The target was an OB-fold domain-containing protein from Halopseudomonas xinjiangensis.

Target sequence: MPIRPDAEYQEHLKQGQFKLQRSRASGGYLFYPRVLEPATGNTDLEWTDASGLGTIYSVTIIRPKPPAEPYNVALVELDEGPRMMTRIDGIPVDQIRIGTRVKVLITSNEDQHFVVFEPIDNKVQKTP

Starting nanobody, numbered sequentially along the chain: QVQLQESGGGLEQPGGSLRLSCATSGVILFIYEMGWYRQAPGKQRELVATFILGFRKIYADFVEGRFTISRDNAKNTVYLQMNGLRPEDTAVYYCHAALMDPETGRPPSYWGQGTQVTVSS

Co-folded model of the target and the binder:
Amino acid sequence: MPIRPDAEYQEHLKQGQFKLQRSRASGGYLFYPRVLEPATGNTDLEWTDASGLGTIYSVTIIRPKPPAEPYNVALVELDEGPRMMTRIDGIPVDQIRIGTRVKVLITSNEDQHFVVFEPIDNKVQKTP
Amino acid sequence: QVQLQESGGGLEQPGGSLRLSCATSGVILFIYEMGWYRQAPGKQRELVATFILGFRKIYADFVEGRFTISRDNAKNTVYLQMNGLRPEDTAVYYCHAALMDPETGRPPSYWGQGTQVTVSS
């Protein structure tokens, strides 16, 4: 069976492991699993344990037509470098702020595992 | 860039079925929304069904359980299974992908060229 980076990422998440690919050629970390590093064409990528820590870099609030509820789409800048598109949980949509420190939470929907990010410090939730 | 390629449109009878496909290629990172919109002549483009963040599905009310969005991650392809077709479903159906630019946070979007679905009376 051919090895597929997206399936490998899913398998790591199922095991409770948050990992990123790292290029041996550039030393850089990558997100969205792939077979090569786009900037170099390098295929020498390895799965590496990631901290799961990051900072909210940007957030967009999407407000569908009622009765659908608003949701957020955020970019989290991981401490390892890559920016990861995700959802911020644990903060009301009107209170999500750029610069907030967040930590990964592995979760699932049906048979798909994915990550969301939540604030590290509970005081942020109680005191603006 | 993201490139979107639709297929599967055509002419059907009321009550019939069609399956639309949208294959993505190019740089597919940071796609937060991918799905289907439609536009009938003289009307505004409207949402039909979409995936949000790759896992949450949203359907327009007019779908009424007749259409199902699905995906094949191995093929980077999103499908729209359209059952119980009605004449009012006649429209050009567009594949849409919305991205979040990692440098600016701005959400550029891309549209396919569209595929015609015609349901005769």
């Amino acid at each position: 069976m051919p090895i597929r980076p997206d399936a490998e990422y899913q398998e790591h998440l199922k095991q409770g492991q948050f990992k990123l690919q790292r290029s041996r050629a550039s030393g850089g970390y990558l997100f969205y699993p792939r077979v090569l590093e786009p900037a170099t064409g390098n295929t020498d990528l390895e799965w590496t344990d990631a901290s799961g820590l990051g900072t909210i870099y940007s957030v967009t609030i999407i407000r569908p037509k009622p009765p659908a509820e608003p949701y957020n789409v955020a970019l989290v800048e991981l401490d390892e470098g890559p920016r990861m598109m995700t959802r911020i949980d644990g903060i009301p949509v009107d209170q999500i702020r750029i610069g907030t420190r967040v930590k990964v939470l592995i979760t699932s929907n049906e048979d798909q595992h994915f990550v969301v990010f939540e604030p590290i410090d509970n005081k942020v939730q109680k005191t603006p | 860039q993201v490139q979107l390629q639709e297929s599967g449109g055509g002419l059907e009878q009321p009550g019939g079925s069609l399956r639309l496909s949208c294959a993505t290629s190019g740089v597919i990172l940071f796609i937060y929304e991918m799905g289907w919109y439609r536009q009938a002549p003289g009307k505004q483009r409207e949402l039909v069904a979409t995936f949000i963040l790759g896992f949450r599905k949203i359907y327009a009310d007019f779908v009424e359980g007749r259409f199902t969005i699905s995906r094949d991650n191995a093929k980077n392809t999103v499908y729209l299974q359209m059952n119980g077709l009605r004449p009012e479903d006649t429209a050009v159906y567009y594949c849409h992908a919305a991205l979040m630019d990692p440098e600016t946070g701005r959400p550029p979007s891309y549209w396919g060229q569209g595929t015609q679905v015609t349901v005769s009376s």

All structures and outcomes here were computed, with each effect judged from a predicted interface and none measured in a laboratory.

The first variant changed the binder's Leu29 to Ile and Phe30 to Leu, both in CDR1. Neither had known contacts, because the starting design could not be placed reliably on the target. The variant scored level with the start and was set aside. It too lacked a credible pose, so these hydrophobic exchanges apparently supplied no anchor.

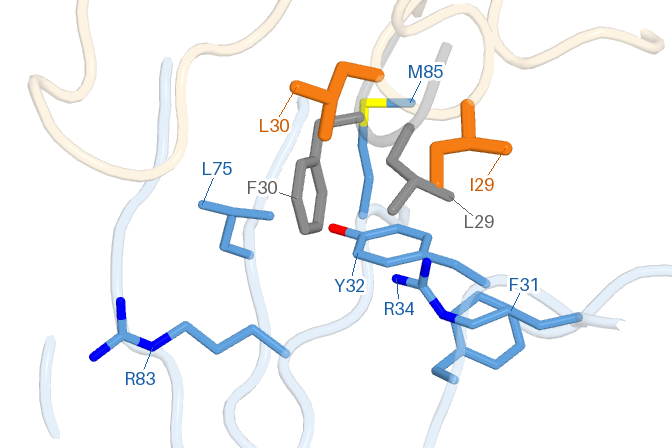
Leu29 to Ile and Phe30 to Leu near target Tyr32, Arg34 and Met85, with old side chains gray, new ones orange and target residues blue. Here and below, any dashes link polar atoms that lie close in one sampled model; only those that persist from model to model count as bonds in the text.

Next, Gly54 in CDR2, also without defined contacts, was changed to Phe. Predicted binding was stronger, and this became the best design so far. A definite pose emerged, with the ring against target Arg87, Phe114 and Val116 and its backbone hydrogen-bonded to target Asn109. A broad aromatic side chain probably anchored the loop on a patch that glycine could not cover.

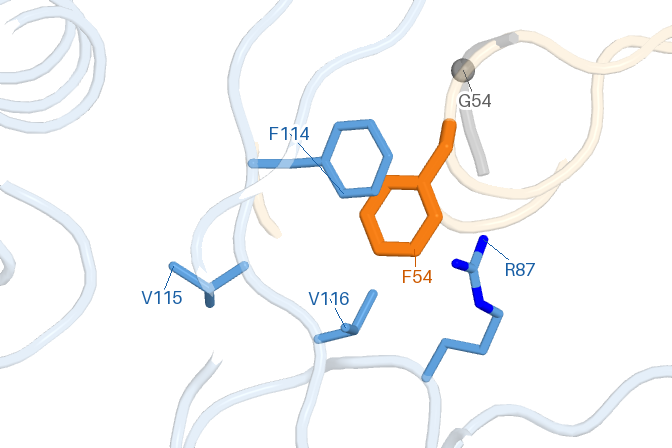
Gly54 to Phe beside target Arg87, Phe114 and Val116.

Leu53 to Asp was then combined with Glu103 to Phe in CDR3. The leucine had rested on target Val73 and Arg87, while the glutamate grazed target Tyr57 and Arg83. By the model, this variant was far less likely to bind, and its pose became uncertain. Forcing a carboxylate against valine was a plausible cost, though the mutations were not separated.

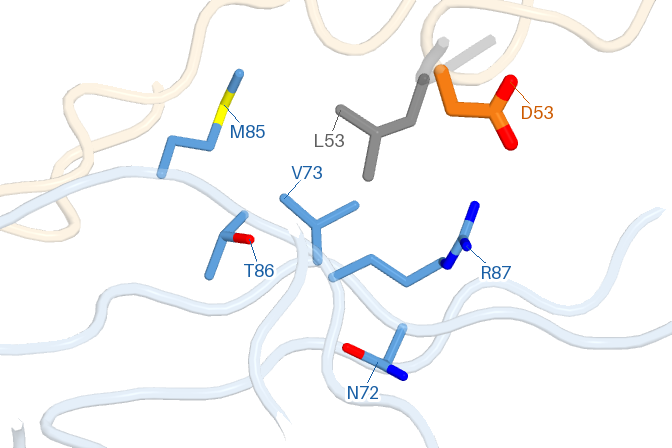
Leu53 to Asp near target Val73, Met85 and Arg87.

Glu103 to Tyr altered that lightly engaged CDR3 residue alone. Predicted binding was essentially unchanged, and glutamate stayed. The tyrosine found no lasting partner, suggesting that this side chain mattered little.

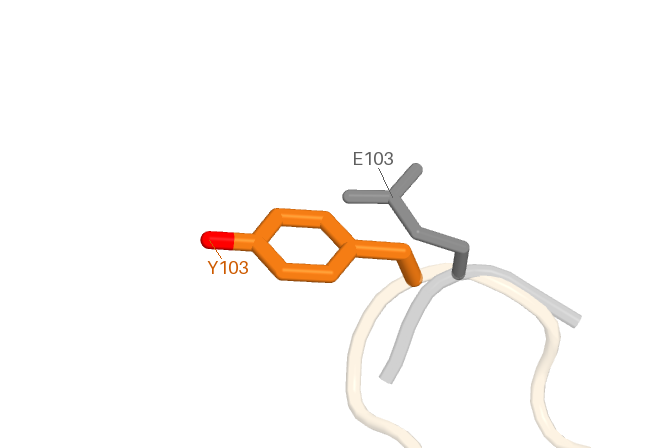
Glu103 to Tyr, with no target residue close enough to be drawn.

Another variant paired Glu103 to Ser with Tyr32 to Asp, replacing a CDR1 ring that lay on target Val73 and Met85. It scored far below the best design so far and could not be placed reliably. Since position 103 had tolerated a substitution, a charge on that nonpolar surface was the likelier cause.

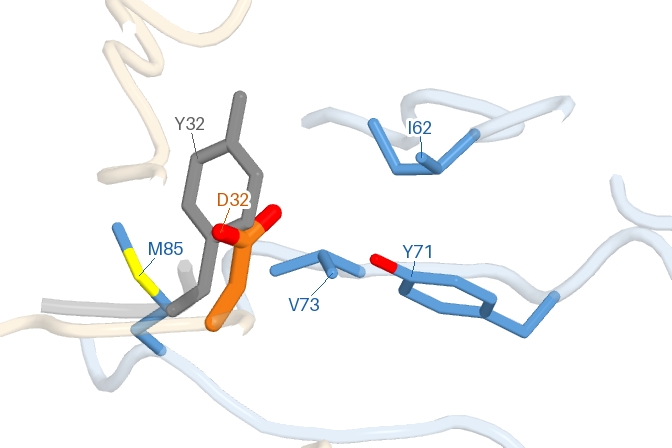
Binder Tyr32 to Asp near target Ile62, Val73 and Met85.

Pro102 to Trp changed a CDR3 residue whose backbone hydrogen-bonded to target Arg83. Predicted binding was weaker. No dependable pose remained to explain why, although the bulky indole may have been hard to accommodate.

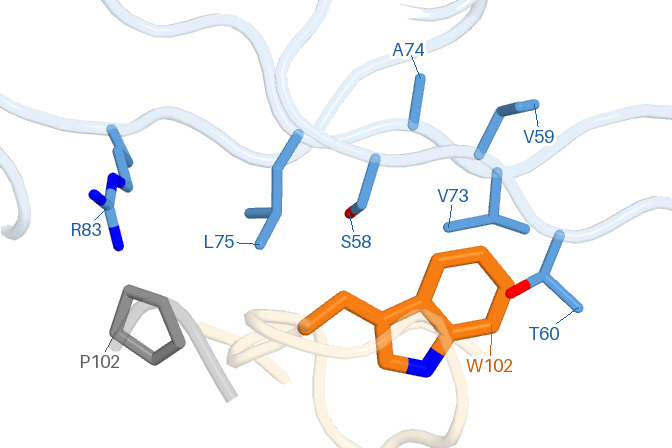
Pro102 to Trp near target Val73, Leu75 and Arg83.

Ile58 to Val shortened a CDR2 side chain with no persistent target contact. The two designs scored alike, and isoleucine was retained. The valine met target Ala68, but this small contact evidently added little.

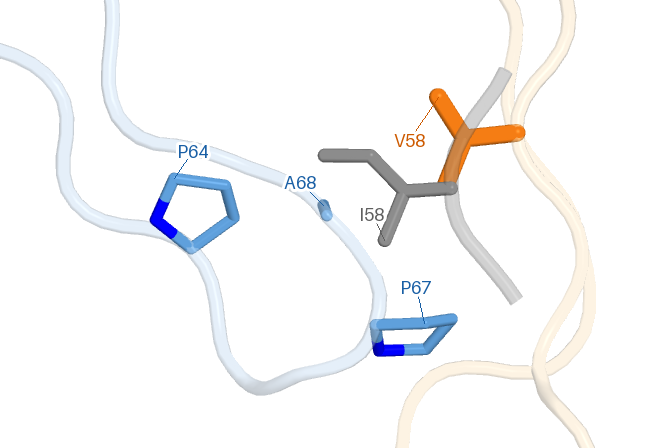
Ile58 to Val beside target Pro64, Pro67 and Ala68.

Phe30 to Trp, Ile31 to Val, Tyr32 to Val and Leu53 to Ala came together. The binder's Phe30 had leaned on the target's Tyr32, and Ile31 had brushed target Met85. The binder's Tyr32 had covered target Val73 and Met85, and Leu53 target Val73 and Arg87. The model rated the combination less likely to bind and gave it no settled pose. Shrinking several side chains over one patch may have left it poorly covered, but no single mutation could be blamed.

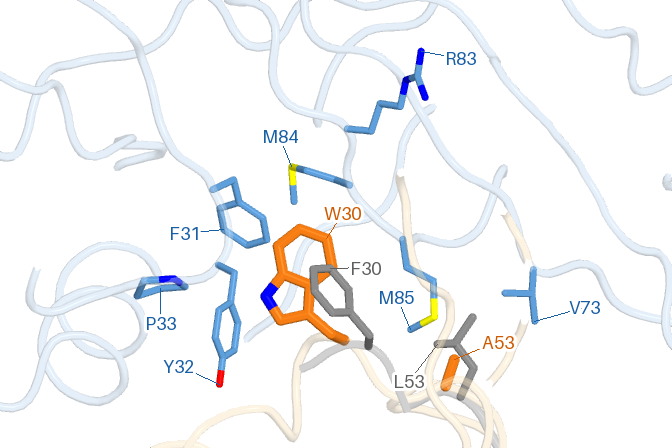
Phe30 to Trp and Leu53 to Ala near target Tyr32, Val73 and Met85.

The binder's Tyr32, on target Val73 and Met85, was next changed to Phe, along with Phe55 to Leu, where the ring had touched target Gln112. This variant scored above the best design so far and replaced it. Phe32 kept the old contacts and added target Ile62, while Leu55 still met Gln112, although Phe54's hydrogen bond to target Asn109 disappeared. Closer nonpolar packing may have helped, but either mutation could have been responsible.

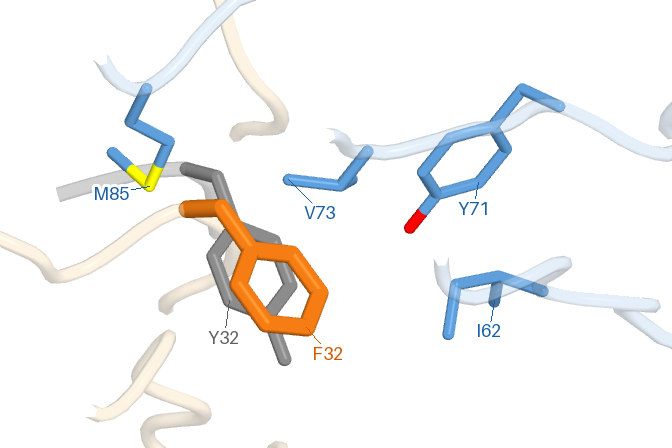
Binder Tyr32 to Phe beside target Ile62, Val73 and Met85.

Leu29 to Asp was introduced with Met100 to Ile, Pro102 to Tyr and Pro107 to Val. On the target, Leu29 had touched Tyr32, Met100 had spanned Val73, Leu75 and Met85, Pro102 had bonded through its backbone to Arg83, and Pro107 had met Thr60. Predicted binding was stronger, and all four were carried forward.

Asp29 stayed against target Tyr32 and formed a salt bridge with target Arg34. Tyr102 kept the backbone bond, lay across target Leu75, Arg83 and Met85, and hydrogen-bonded to the Met85 backbone. Ile100 retained Leu75 and Met85, and Val107 retained Thr60. The charge pair and added ring probably outweighed the lost contacts, including Phe30's with target Tyr32 and Phe54's with target Val116, though their shares were unknown.

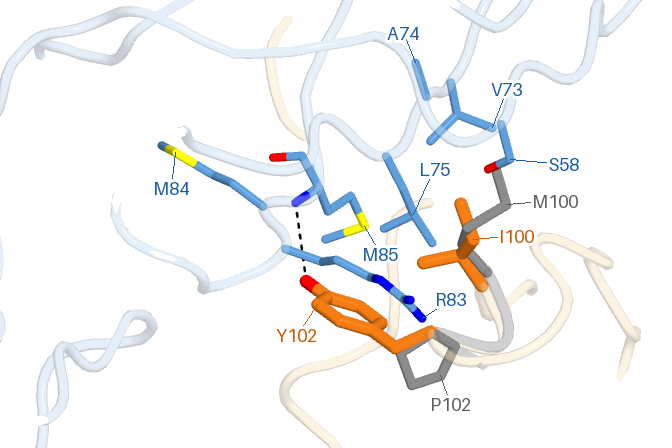
Met100 to Ile and Pro102 to Tyr near target Leu75, Arg83 and Met85.

Leu55 to Asn replaced a residue that by then only skimmed target Asn109. The model judged this variant more likely to bind, making it the best design so far. Asn55 had no stable target contact itself, but Glu33 gained a hydrogen bond to target Tyr71, Ile58 shifted from target Ala68 to Tyr71, and Phe54 regained target Val116. The benefit seemed indirect, perhaps because asparagine suited an exposed turn and let the loop settle.

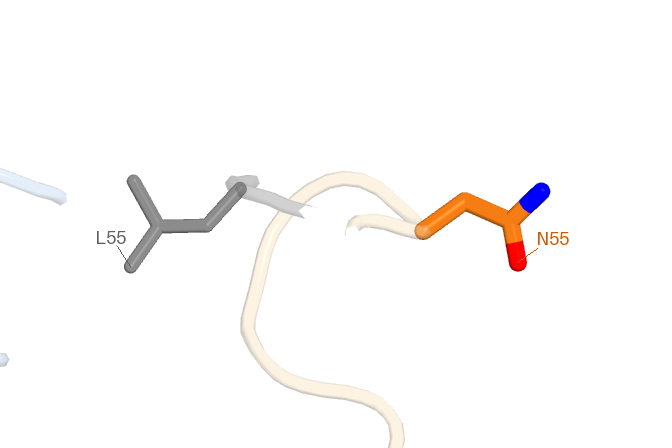
Leu55 to Asn, with no target residue near enough to be shown.

Phe54 to Val and Tyr102 to Met removed two rings. Phe54 had covered target Arg87, Phe114 and Val116 and was again bonded to target Asn109, while Tyr102 had engaged target Leu75, Arg83 and Met85. Predicted binding was much weaker. Val54 reached only Phe114, and Met102 lost Met85 while picking up target Tyr32. Neighboring CDR2 contacts also rearranged. Both replacements probably fitted less well, in unknown proportion.

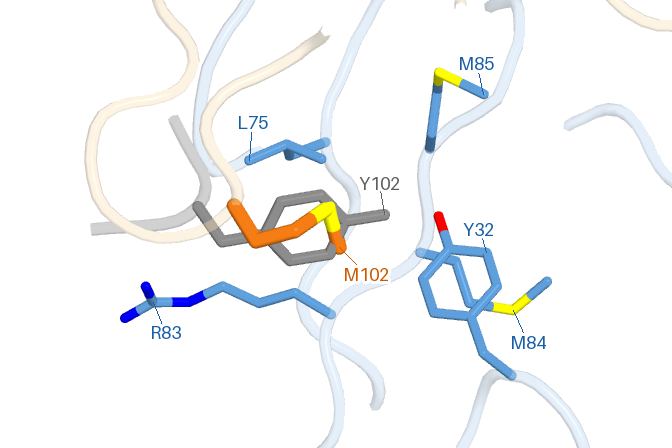
Tyr102 to Met near target Tyr32, Leu75, Arg83 and Met85.

Phe30 to Ser and Phe32 to Thr took two rings from CDR1. Phe30 had only brushed target Met85, whereas Phe32 had lain on target Ile62, Val73 and Met85. The variant scored above the best design so far and took its place. Ser30 still brushed Met85, and Thr32 kept Val73 and Met85, while Tyr102 lost its hydrogen bond to the Met85 backbone. These contacts did not explain the gain, but a ring at position 32 was evidently dispensable in this setting.

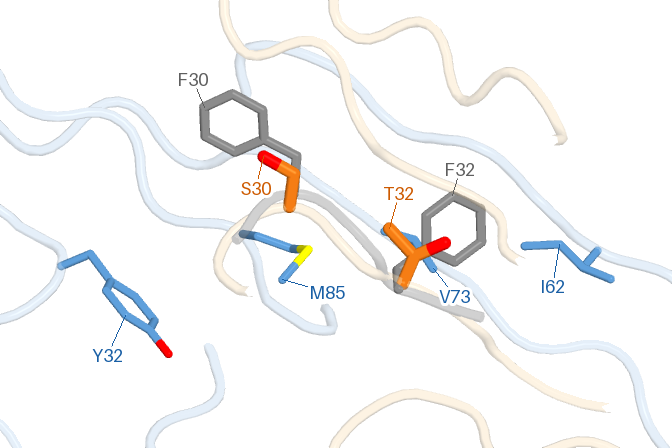
Phe32 to Thr and Phe30 to Ser near target Ile62, Val73 and Met85.

Phe54 to Ile was made alone, at the residue touching target Arg87, Asn109, Phe114 and Val116. By the model, binding became far less likely. Isoleucine held only Phe114, while Leu53 lost target Thr86 and Ile58 lost target Tyr71. As the valine variant had hinted, hydrophobicity seemed insufficient here, and the ring's reach and flat face probably positioned the whole loop.

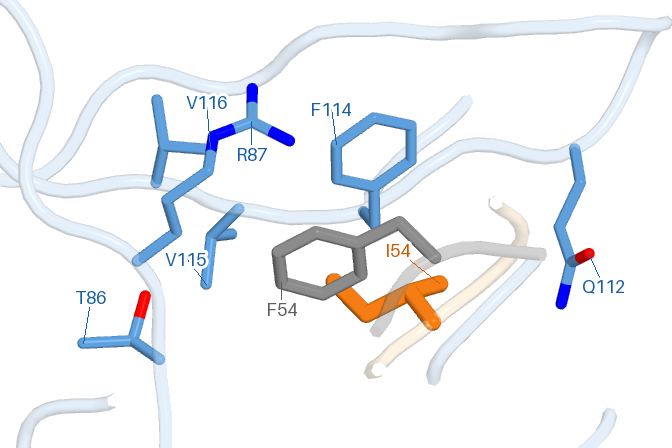
Phe54 to Ile beside target Arg87, Phe114 and Val116.

Arg56 to Tyr, at a CDR2 position without a regular partner, accompanied Glu103 to Asp, where the backbone bonded to target Tyr57. Predicted binding hardly moved, and neither was kept. Asp103 preserved the bond, as expected of a backbone interaction. Tyr56 met target Asn109, but Phe54 traded target Arg87 and Val116 for Thr86, so gains and losses may have canceled.

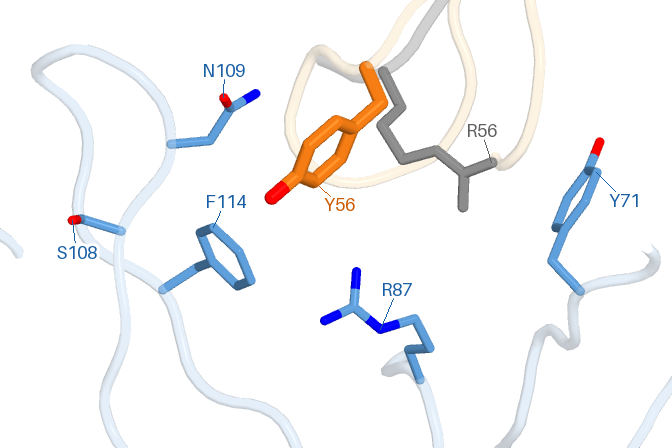
Arg56 to Tyr near target Arg87, Asn109 and Phe114.

Ser30 to Trp and Asn55 to Glu changed residues in faint contact with the target, the serine at Met85 and the asparagine at Asn109 and Glu110. This variant scored far below the best design so far. Trp30 settled on Met85, while Tyr102 lost both Met85 and target Leu75 despite a new hydrogen bond to the target Arg83 backbone. Glu55 grazed target Asn109 and Gln112, and Phe54 lost target Val116. The indole may have crowded Tyr102, or the new charge may have been repelled by Glu110.

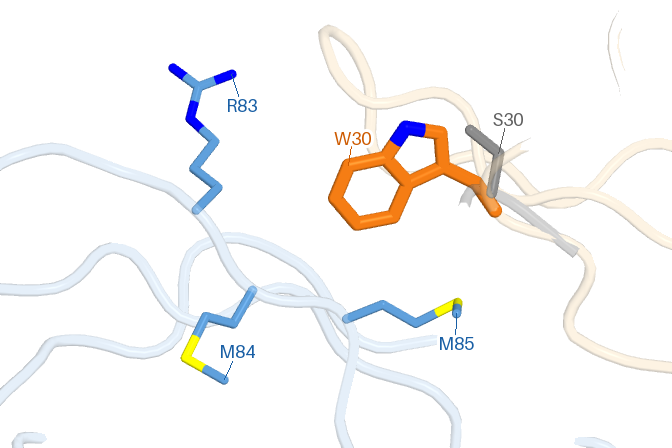
Ser30 to Trp near target Arg83, Met84 and Met85.

The best design overall was the one that introduced Ser30 and Thr32, and it also carried Asp29, Phe54, Asn55, Ile100, Tyr102 and Val107. It scored far above the start, with a confidently predicted interface.

Final sequence: QVQLQESGGGLEQPGGSLRLSCATSGVIDSITEMGWYRQAPGKQRELVATFILFNRKIYADFVEGRFTISRDNAKNTVYLQMNGLRPEDTAVYYCHAALIDYETGRVPSYWGQGTQVTVSS

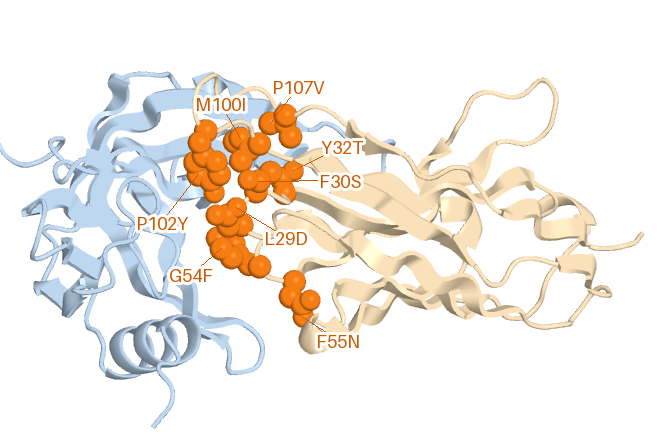
The whole final complex, with the target pale blue, the binder pale orange and side chains that differ from the start as orange spheres.

The predictions favored a binder that covered the target's largely nonpolar strands. The clearest requirement was an aromatic ring at binder position 54, against target Arg87, Phe114 and Val116. Uncharged side chains suited the patch formed by target Val73, Leu75 and Met85, as with the binder's Thr32, Leu53, Ile100 and Tyr102. Around these, the binder's Asp29 paired with target Arg34, its Glu33, Ile52 and Ile58 met target Tyr71, and its Val107 touched target Thr60. Small polar residues were favored at binder positions 30 and 55, while position 103 appeared tolerant.

The predictions disfavored a branched aliphatic residue at 54 and tryptophan in place of Pro102. On the less certain evidence of combined mutations, they also argued against aspartate at 32 or 53, tryptophan at 30 and glutamate at 55.